Designing a minibinder against CutA

The target is the periplasmic divalent cation tolerance protein CutA from Sphingomonadaceae.

Target sequence: MSEKIALVYTLFGSTEEARRVAMILIEEKLIVCANHLAPVVSQYLWEGELVEDQEHPSLFKTSDSNVAATMARLKELHGYDTPAILSWLADRAEPAFDNWVKAQLQRT

Starting binder sequence: NVASRFSRAELREILREFRRIRREAKRAAKAAGGPPYHAANFLPMFVRYAQEVYGLSEEDANELFAVMKRRYLKMARERQ

Predicted starting complex, target first:
């Protein structure tokens, strides 16, 4: 059975940071590509009050075996003190894309 | 590697300043009514410090931030 593609999600304080971090992760072969999504309004409770922030989400694509290293490197690179970083597996991937991902991560 | 440009004593001072700036950024986030864990000013505040004190490019200052954060995270884990 082929190794599954993993998606890694985090949010940054700026688009400039997101692009810089993605470039480092691609160069280090921890991820194959990044999607930098439109800015969002983040809502959450803090000390009993609703707060709203603007954040810049990014979706990274990698292999399941790279997830732990990618998340650890993201924690080091991320400008937030304690960033939200999470991942999930794609159940299936289109075969040509799946092959491309594996080639980019340089298993040879 | 940006860390190799500094003496051991300088790296200790930079790590001390990294920790001080982290605390300051968390206080500022709390004062603005947000959670301190974002501390969105942390990275820009550190970059400014590194540029002003050591003349680093923005790129090198960002790299130094990551080096210091790695060391900080490792130290926190070892204390457990």
């Amino acid at each position: 059975m082929s190794e599954k593609i993993a998606l890694v999600y985090t949010l940054f304080g700026s688009t400039e940071e997101a692009r810089r971090v993605a470039m480092i992760l691609i160069e280090e072969k921890l991820i194959v590509c990044a999607n930098h999504l439109a800015p969002v309004v983040s809502q959450y409770l803090w000390e009993g009050e609703l707060v709203e922030d603007q954040e810049h989400p990014s979706l990274f694509k990698t292999s399941d075996s790279n997830v732990a290293a990618t998340m650890a490197r993201l924690k080091e690179l991320h400008g937030y003190d304690t960033p939200a970083i999470l991942s999930w597996l794609a159940d299936r991937a289109e075969p040509a894309f799946d092959n491309w991902v594996k080639a980019q991560l340089q298993r040879t | 590697n940006v860390a190799s440009r500094f003496s051991r004593a300088e790296l200790r001072e930079i790590l001390r300043e990294f920790r001080r700036i982290r605390r300051e950024a968390k206080r500022a986030a709390k004062a603005a009514g947000g959670p301190p864990y974002h501390a969105a000013n942390f990275l820009p505040m550190f970059v400014r410090y590194a540029q002003e004190v050591y003349g680093l490019s923005e790129e090198d200052a960002n790299e130094l931030f990551a080096v210091m954060k790695r060391r900080y995270l490792k130290m926190a884990r070892e204390r457990q």

All structures here are predicted, and the binding outcomes are computed from them rather than measured.

Trial 1. Problem: Is the H38D and F65I variant a gain, a loss or neutral for binding? Solution: A large predicted loss. In the starting binder, loop residue His38 lies against target Tyr44 and Tyr80, while Phe65 in helix 3 covers target Gly79. The variant cannot be placed reliably on the target. Either ring may matter, but their effects are not separated. The start remains the working design.

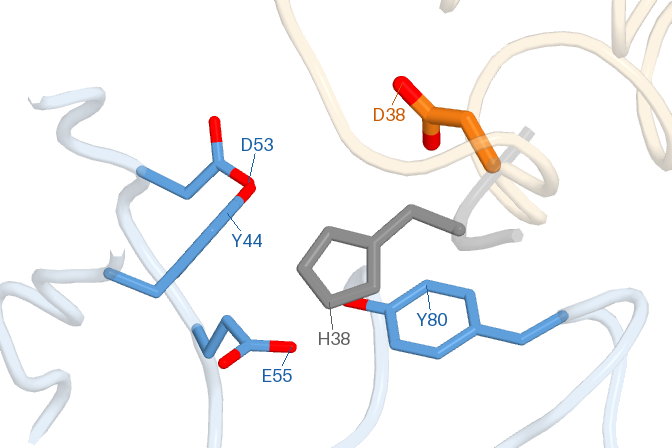
H38D near target Tyr44 and Tyr80, with the old side chain gray, the new one orange and target residues blue. Only one of the repeated predictions is pictured each time, with dashes for its possible hydrogen bonds; the text counts only contacts that most of the models share.

Trial 2. Problem: How do G34S, F42I, F65H and R70K together change binding? Solution: They leave predicted binding about as is. Binder Ser34 only grazes the target, and Ile42 still meets target Asp81. Binder His65 loosens the contact with target Gly79, and Lys70 touches target Glu76 without arginine's salt bridge. New loop contacts with target Val51 and Tyr80 may compensate. None of the mutations is kept.

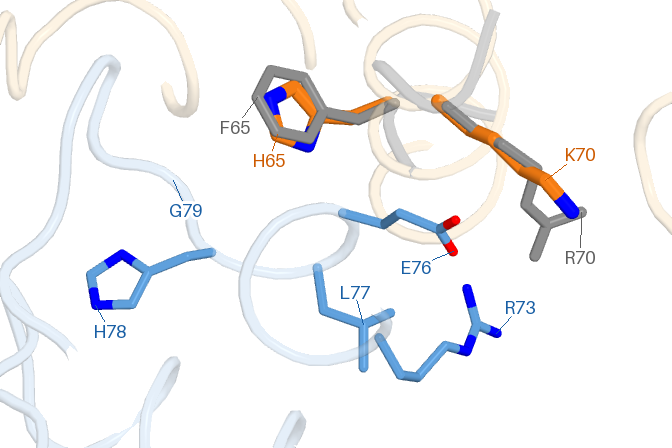
F65H and R70K beside target Arg73, Glu76 and Gly79.

Trial 3. Problem: Imagine a binder that differs from the working design only by R70L. How would its affinity compare? Solution: Lower predicted affinity, so arginine stays. Binder Arg70, in helix 3, forms a salt bridge with target Glu76, whereas the leucine variant has no dependable docking position. Since lysine is tolerated in trial 2, this site probably prefers a positive side chain to a hydrophobic one.

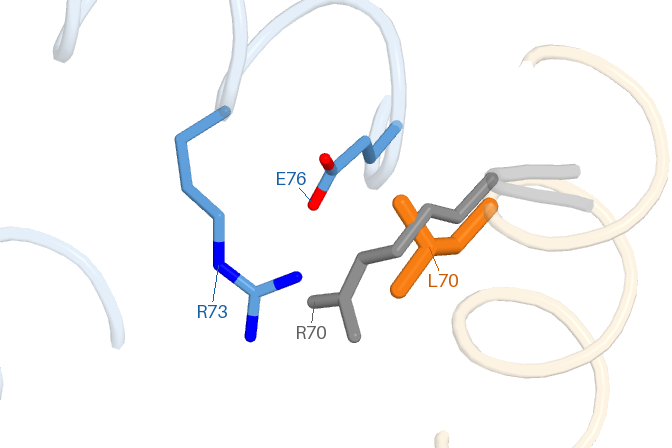
R70L with target Arg73 and Glu76.

Trial 4. Problem: G34K: keep or toss, binding-wise? Solution: Either, as predicted binding hardly moves. Gly34 in the binder's loop only brushes target Trp46 and Val51. Lysine rests on that valine and forms a salt bridge with target Asp53, but binder Lys69 loses its packing against target Lys75. The new charge pair brings no net benefit, and the working design is unchanged.

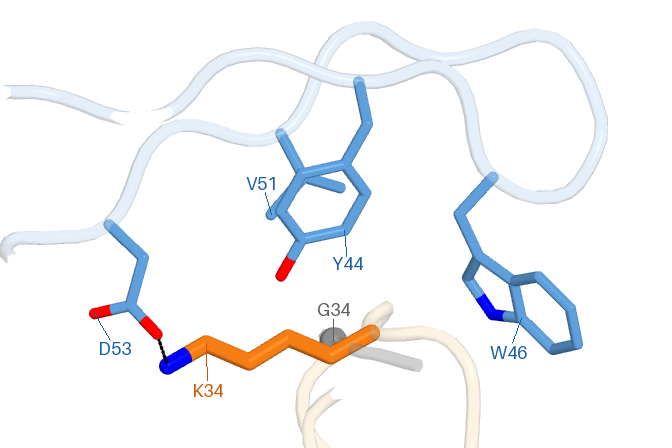
G34K near target Trp46, Val51 and Asp53.

Trial 5. Problem: Should I prioritize a binder with G34K, A40K, E59M and N62Y? Solution: Yes, predicted binding rises sharply. Binder Lys34 and Lys40 replace tiny loop residues, and both pair with target Asp53 and hydrogen bond to the neighboring backbone. In helix 3, where Glu59 has no lasting contact, Met59 lies against target Arg20, Met23 and Ile24. Binder Tyr62 gives up asparagine's hydrogen bond to target Arg20 but extends the packing to target Glu17. Matched charges and hydrophobic contact plausibly both help, though no single mutation can be credited. All four enter the working design.

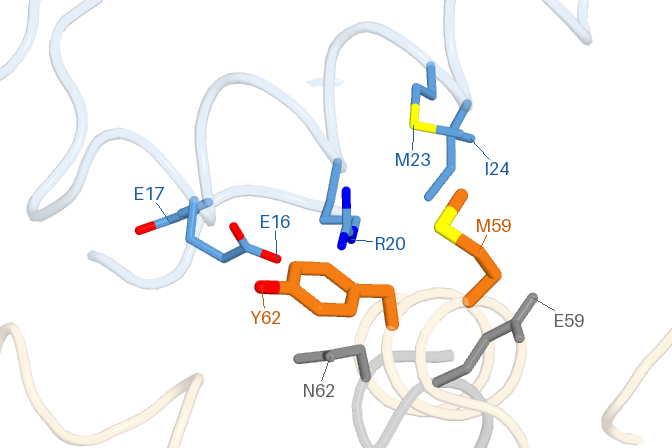
N62Y and E59M facing target Glu17, Arg20, Met23 and Ile24.

Trial 6. Problem: Up, down or flat: binding after R22P and Y37F? Solution: Far down, in the prediction. Proline removes binder Arg22's salt bridge to target Asp81 and may distort helix 1. Binder Tyr37 sits against target Trp46 and Thr82, with a backbone hydrogen bond to target Asp81; phenylalanine meets target Asp53 instead, and other loop contacts slip. Either mutation could be responsible, and both are dropped.

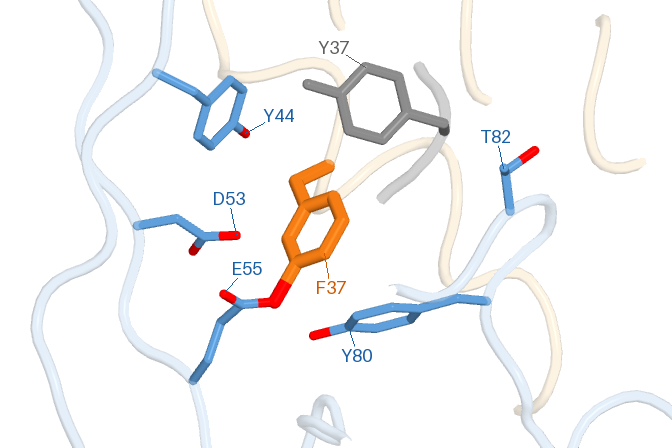
Y37F among target Tyr44, Asp53, Tyr80 and Thr82.

Trial 7. Problem: Does R22Y count as a gain, a loss or neutral for binding? Solution: A large predicted loss. Tyrosine touches and hydrogen bonds to target Asp81, but the salt bridges to that aspartate from binder Arg22 and Lys26 both disappear. A neutral hydrogen bond seems a poor substitute for charge pairing here, so arginine stays.

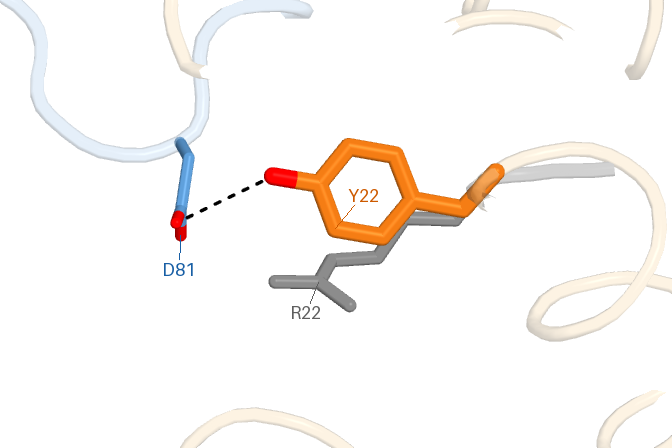
R22Y beside target Asp81.

Trial 8. Problem: What do L43Y and E63S do to binding? Solution: They erode predicted binding. In binder helix 2, Tyr43 keeps leucine's contact with target Glu17 and adds target Gly79. In helix 3, Ser63 removes a negative charge close to target Glu28. Both changes look harmless or helpful, so the contacts do not explain the decline. Neither is kept.

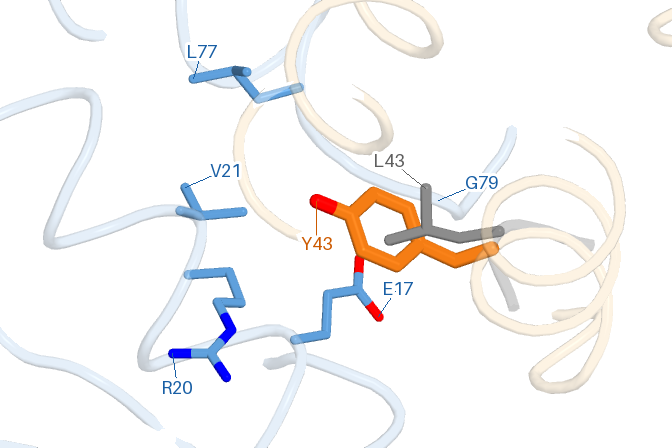
L43Y near target Glu17, Arg20 and Gly79.

Trial 9. Problem: Suppose R70K is the only change to the working design. How would affinity compare? Solution: Comparable affinity is predicted. Binder Lys70 still leans on target Glu76 but lacks arginine's salt bridge. Together with the leucine result, this suggests that a positive side chain matters more than that particular bridge. The working design retains Arg70.

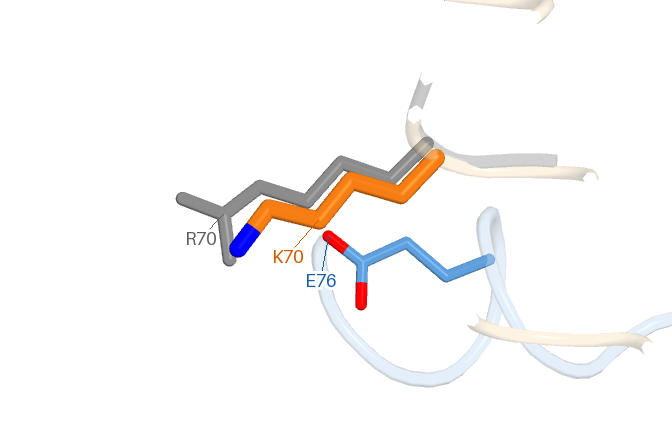
R70K next to target Glu76.

Trial 10. Problem: Keep or toss A39Q, as far as binding goes? Solution: Toss; predicted binding worsens. Binder Ala39, in the loop, only skims target Gly79 and Tyr80. Glutamine hydrogen bonds to target Asp81, while binder Lys26 loses its salt bridge there. As in trial 7, a neutral partner may be displacing a more useful charged one.

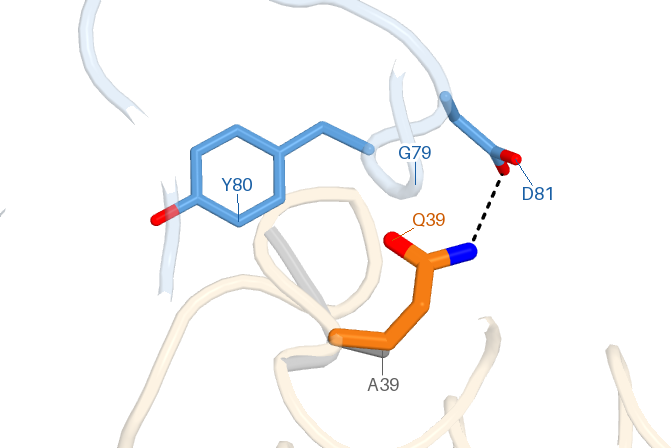
A39Q with target Gly79, Tyr80 and Asp81.

Trial 11. Problem: Should I prioritize E63R when choosing which binders to make? Solution: Yes, binding is predicted to rise. Binder Glu63 in helix 3 sits near the like charge of target Glu28, whereas arginine forms a salt bridge with target Glu27. Reversing the charge probably turns repulsion from this acidic patch into attraction. E63R joins the working design.

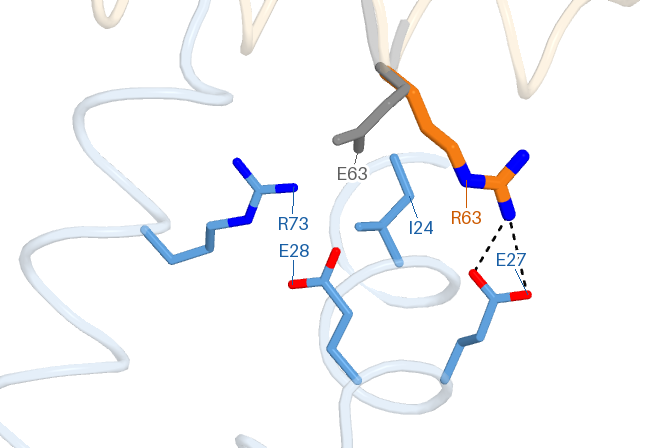
E63R near target Ile24, Glu27 and Glu28.

Trial 12. Problem: Is binding up, down or flat after P35S, Y37A, K40V and A66R? Solution: Predicted binding is steeply down. Binder Ser35 preserves proline's packing, but Ala37 loses tyrosine's contact with target Trp46, and Val40 gives up the salt bridge to target Asp53. Binder Arg66 replaces an alanine nestled against target Glu76 and Leu77, bringing positive charge near target Arg73. Several of these changes could hurt, and none is adopted.

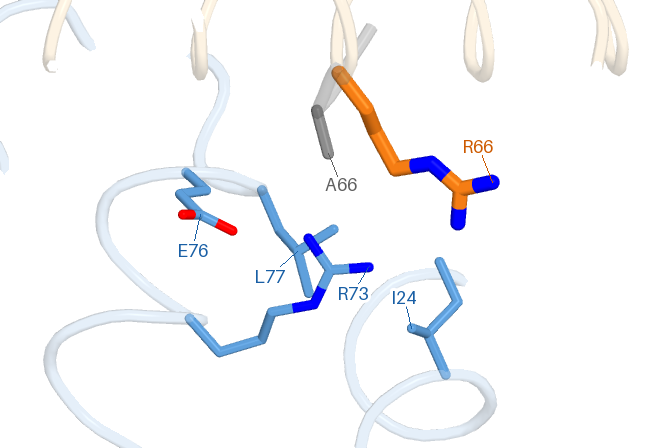
A66R among target Ile24, Arg73, Glu76 and Leu77.

Trial 13. Problem: Which label fits binding with F65S and A66K: gain, loss or neutral? Solution: Loss, and a large one is predicted. Binder Phe65 and Ala66 together cover target Glu76, Leu77 and Gly79, where a target helix ends. No convincing arrangement emerges for the variant. Serine may leave a gap, or lysine may crowd the site and repel target Arg73. Both are discarded.

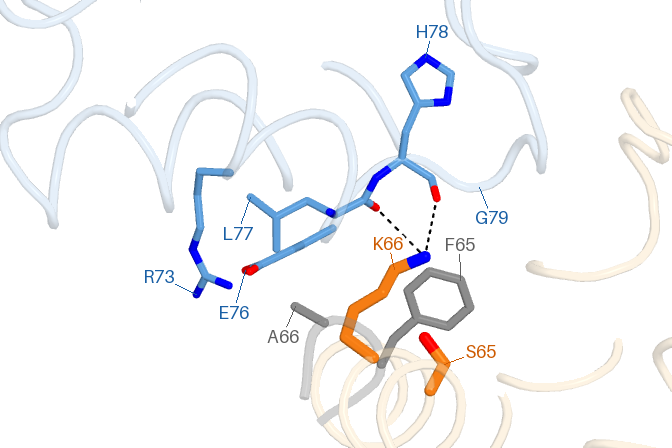
A66K and F65S beside target Arg73, Glu76, Leu77 and Gly79.

Trial 14. Problem: Briefly, how do V47M and Y62H alter binding? Solution: They boost predicted binding. Binder Val47 in helix 2 has no consistent target contact, but the longer methionine reaches target Arg20. Binder His62 keeps tyrosine's packing against that arginine and adds hydrogen bonds to it and to the backbone of target Leu77. The extra reach, the new bonds or both may account for the gain. Both mutations pass into the working design.

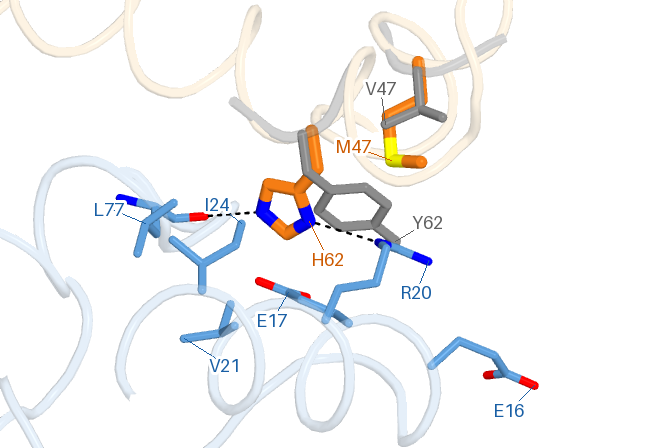
Y62H and V47M near target Glu17, Arg20 and Leu77.

Trial 15. Problem: Picture the working design with F65L alone. How would its affinity compare? Solution: Lower affinity is expected. Binder Phe65 covers target Gly79, while leucine contacts target Leu77 instead, and binder Leu43 also loses touch with the glycine. A broad, flat ring probably suits the exposed backbone at glycine better than a branched side chain does. Phenylalanine stays.

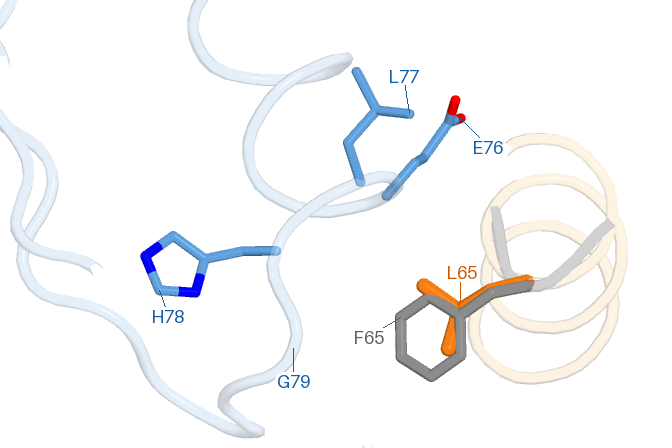
F65L with target Leu77, His78 and Gly79.

Trial 16. Problem: E58D: keep or toss for binding? Solution: Either; modelled binding is essentially unaffected. At this position in binder helix 3, glutamate and aspartate both scarcely reach target Arg20, so shortening the side chain presumably costs little. The working design keeps Glu58.

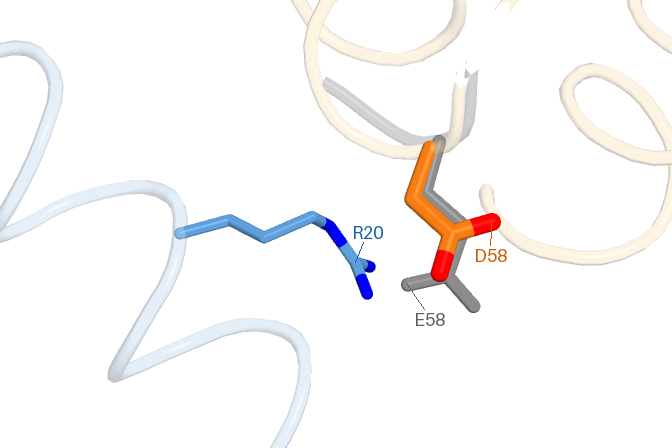
E58D near target Arg20.

Trial 17. Problem: Does a binder with R22Y, K34G, P35S and H38G deserve priority? Solution: No, predicted binding falls heavily. In the working design, Arg22 pairs with target Asp81, Lys34 bonds to the backbone of target Glu52, Pro35 rests on target Tyr44 and Trp46, and His38 meets target Tyr80. The variant's placement is too uncertain to read contacts from. R22Y is damaging alone in trial 7, and the other mutations may make the loop too flexible. None is kept.

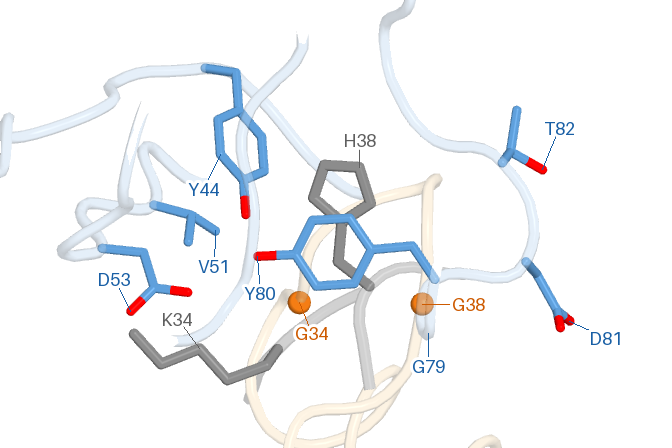
H38G and K34G near target Tyr44, Asp53, Tyr80 and Thr82.

The best design overall comes from trial 14 and is predicted to bind far better than the start. Relative to the starting sequence, it carries G34K, A40K, V47M, E59M, N62H and E63R.

Final binder sequence: NVASRFSRAELREILREFRRIRREAKRAAKAAGKPPYHAKNFLPMFMRYAQEVYGLSEMDAHRLFAVMKRRYLKMARERQ

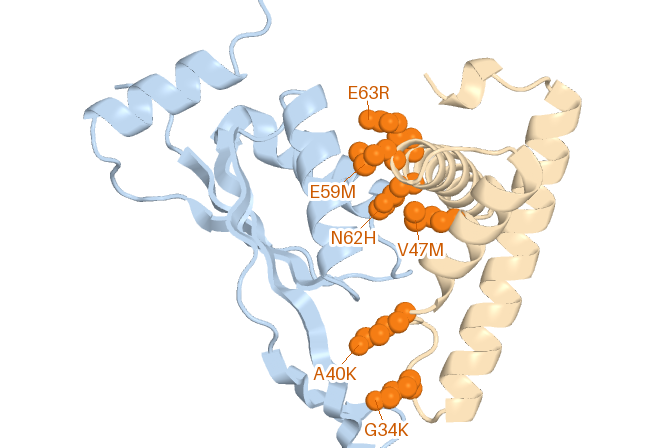
The final complex, with the target pale blue, the binder pale orange and side chains that differ from the start as orange spheres.

The predictions favor positive side chains facing this target's acidic residues: binder Arg22 and Lys26 at target Asp81, binder Lys40 at target Asp53, binder Arg63 at target Glu27, and arginine or lysine at binder position 70 beside target Glu76.

They also favor close packing in three regions. The binder's loop, from Pro35 to His38, lays prolines and aromatic rings against target Tyr44, Trp46 and Tyr80. Binder Met47, Met59 and His62 surround target Arg20 with long hydrophobic chains and a ring that can hydrogen bond. Support for both regions comes from combined mutations. In the third, binder Leu43 and aromatic Phe65 cover target Gly79, while the binder's small Ala66 fits against target Glu76 and Leu77.

The predictions argue against trading salt bridges at target Asp81 for neutral hydrogen bonds, and against leucine at binder position 65 or 70. With less certainty, because other mutations come along, they also discourage stripping the rings from the binder's loop or placing a long positive side chain at binder position 66.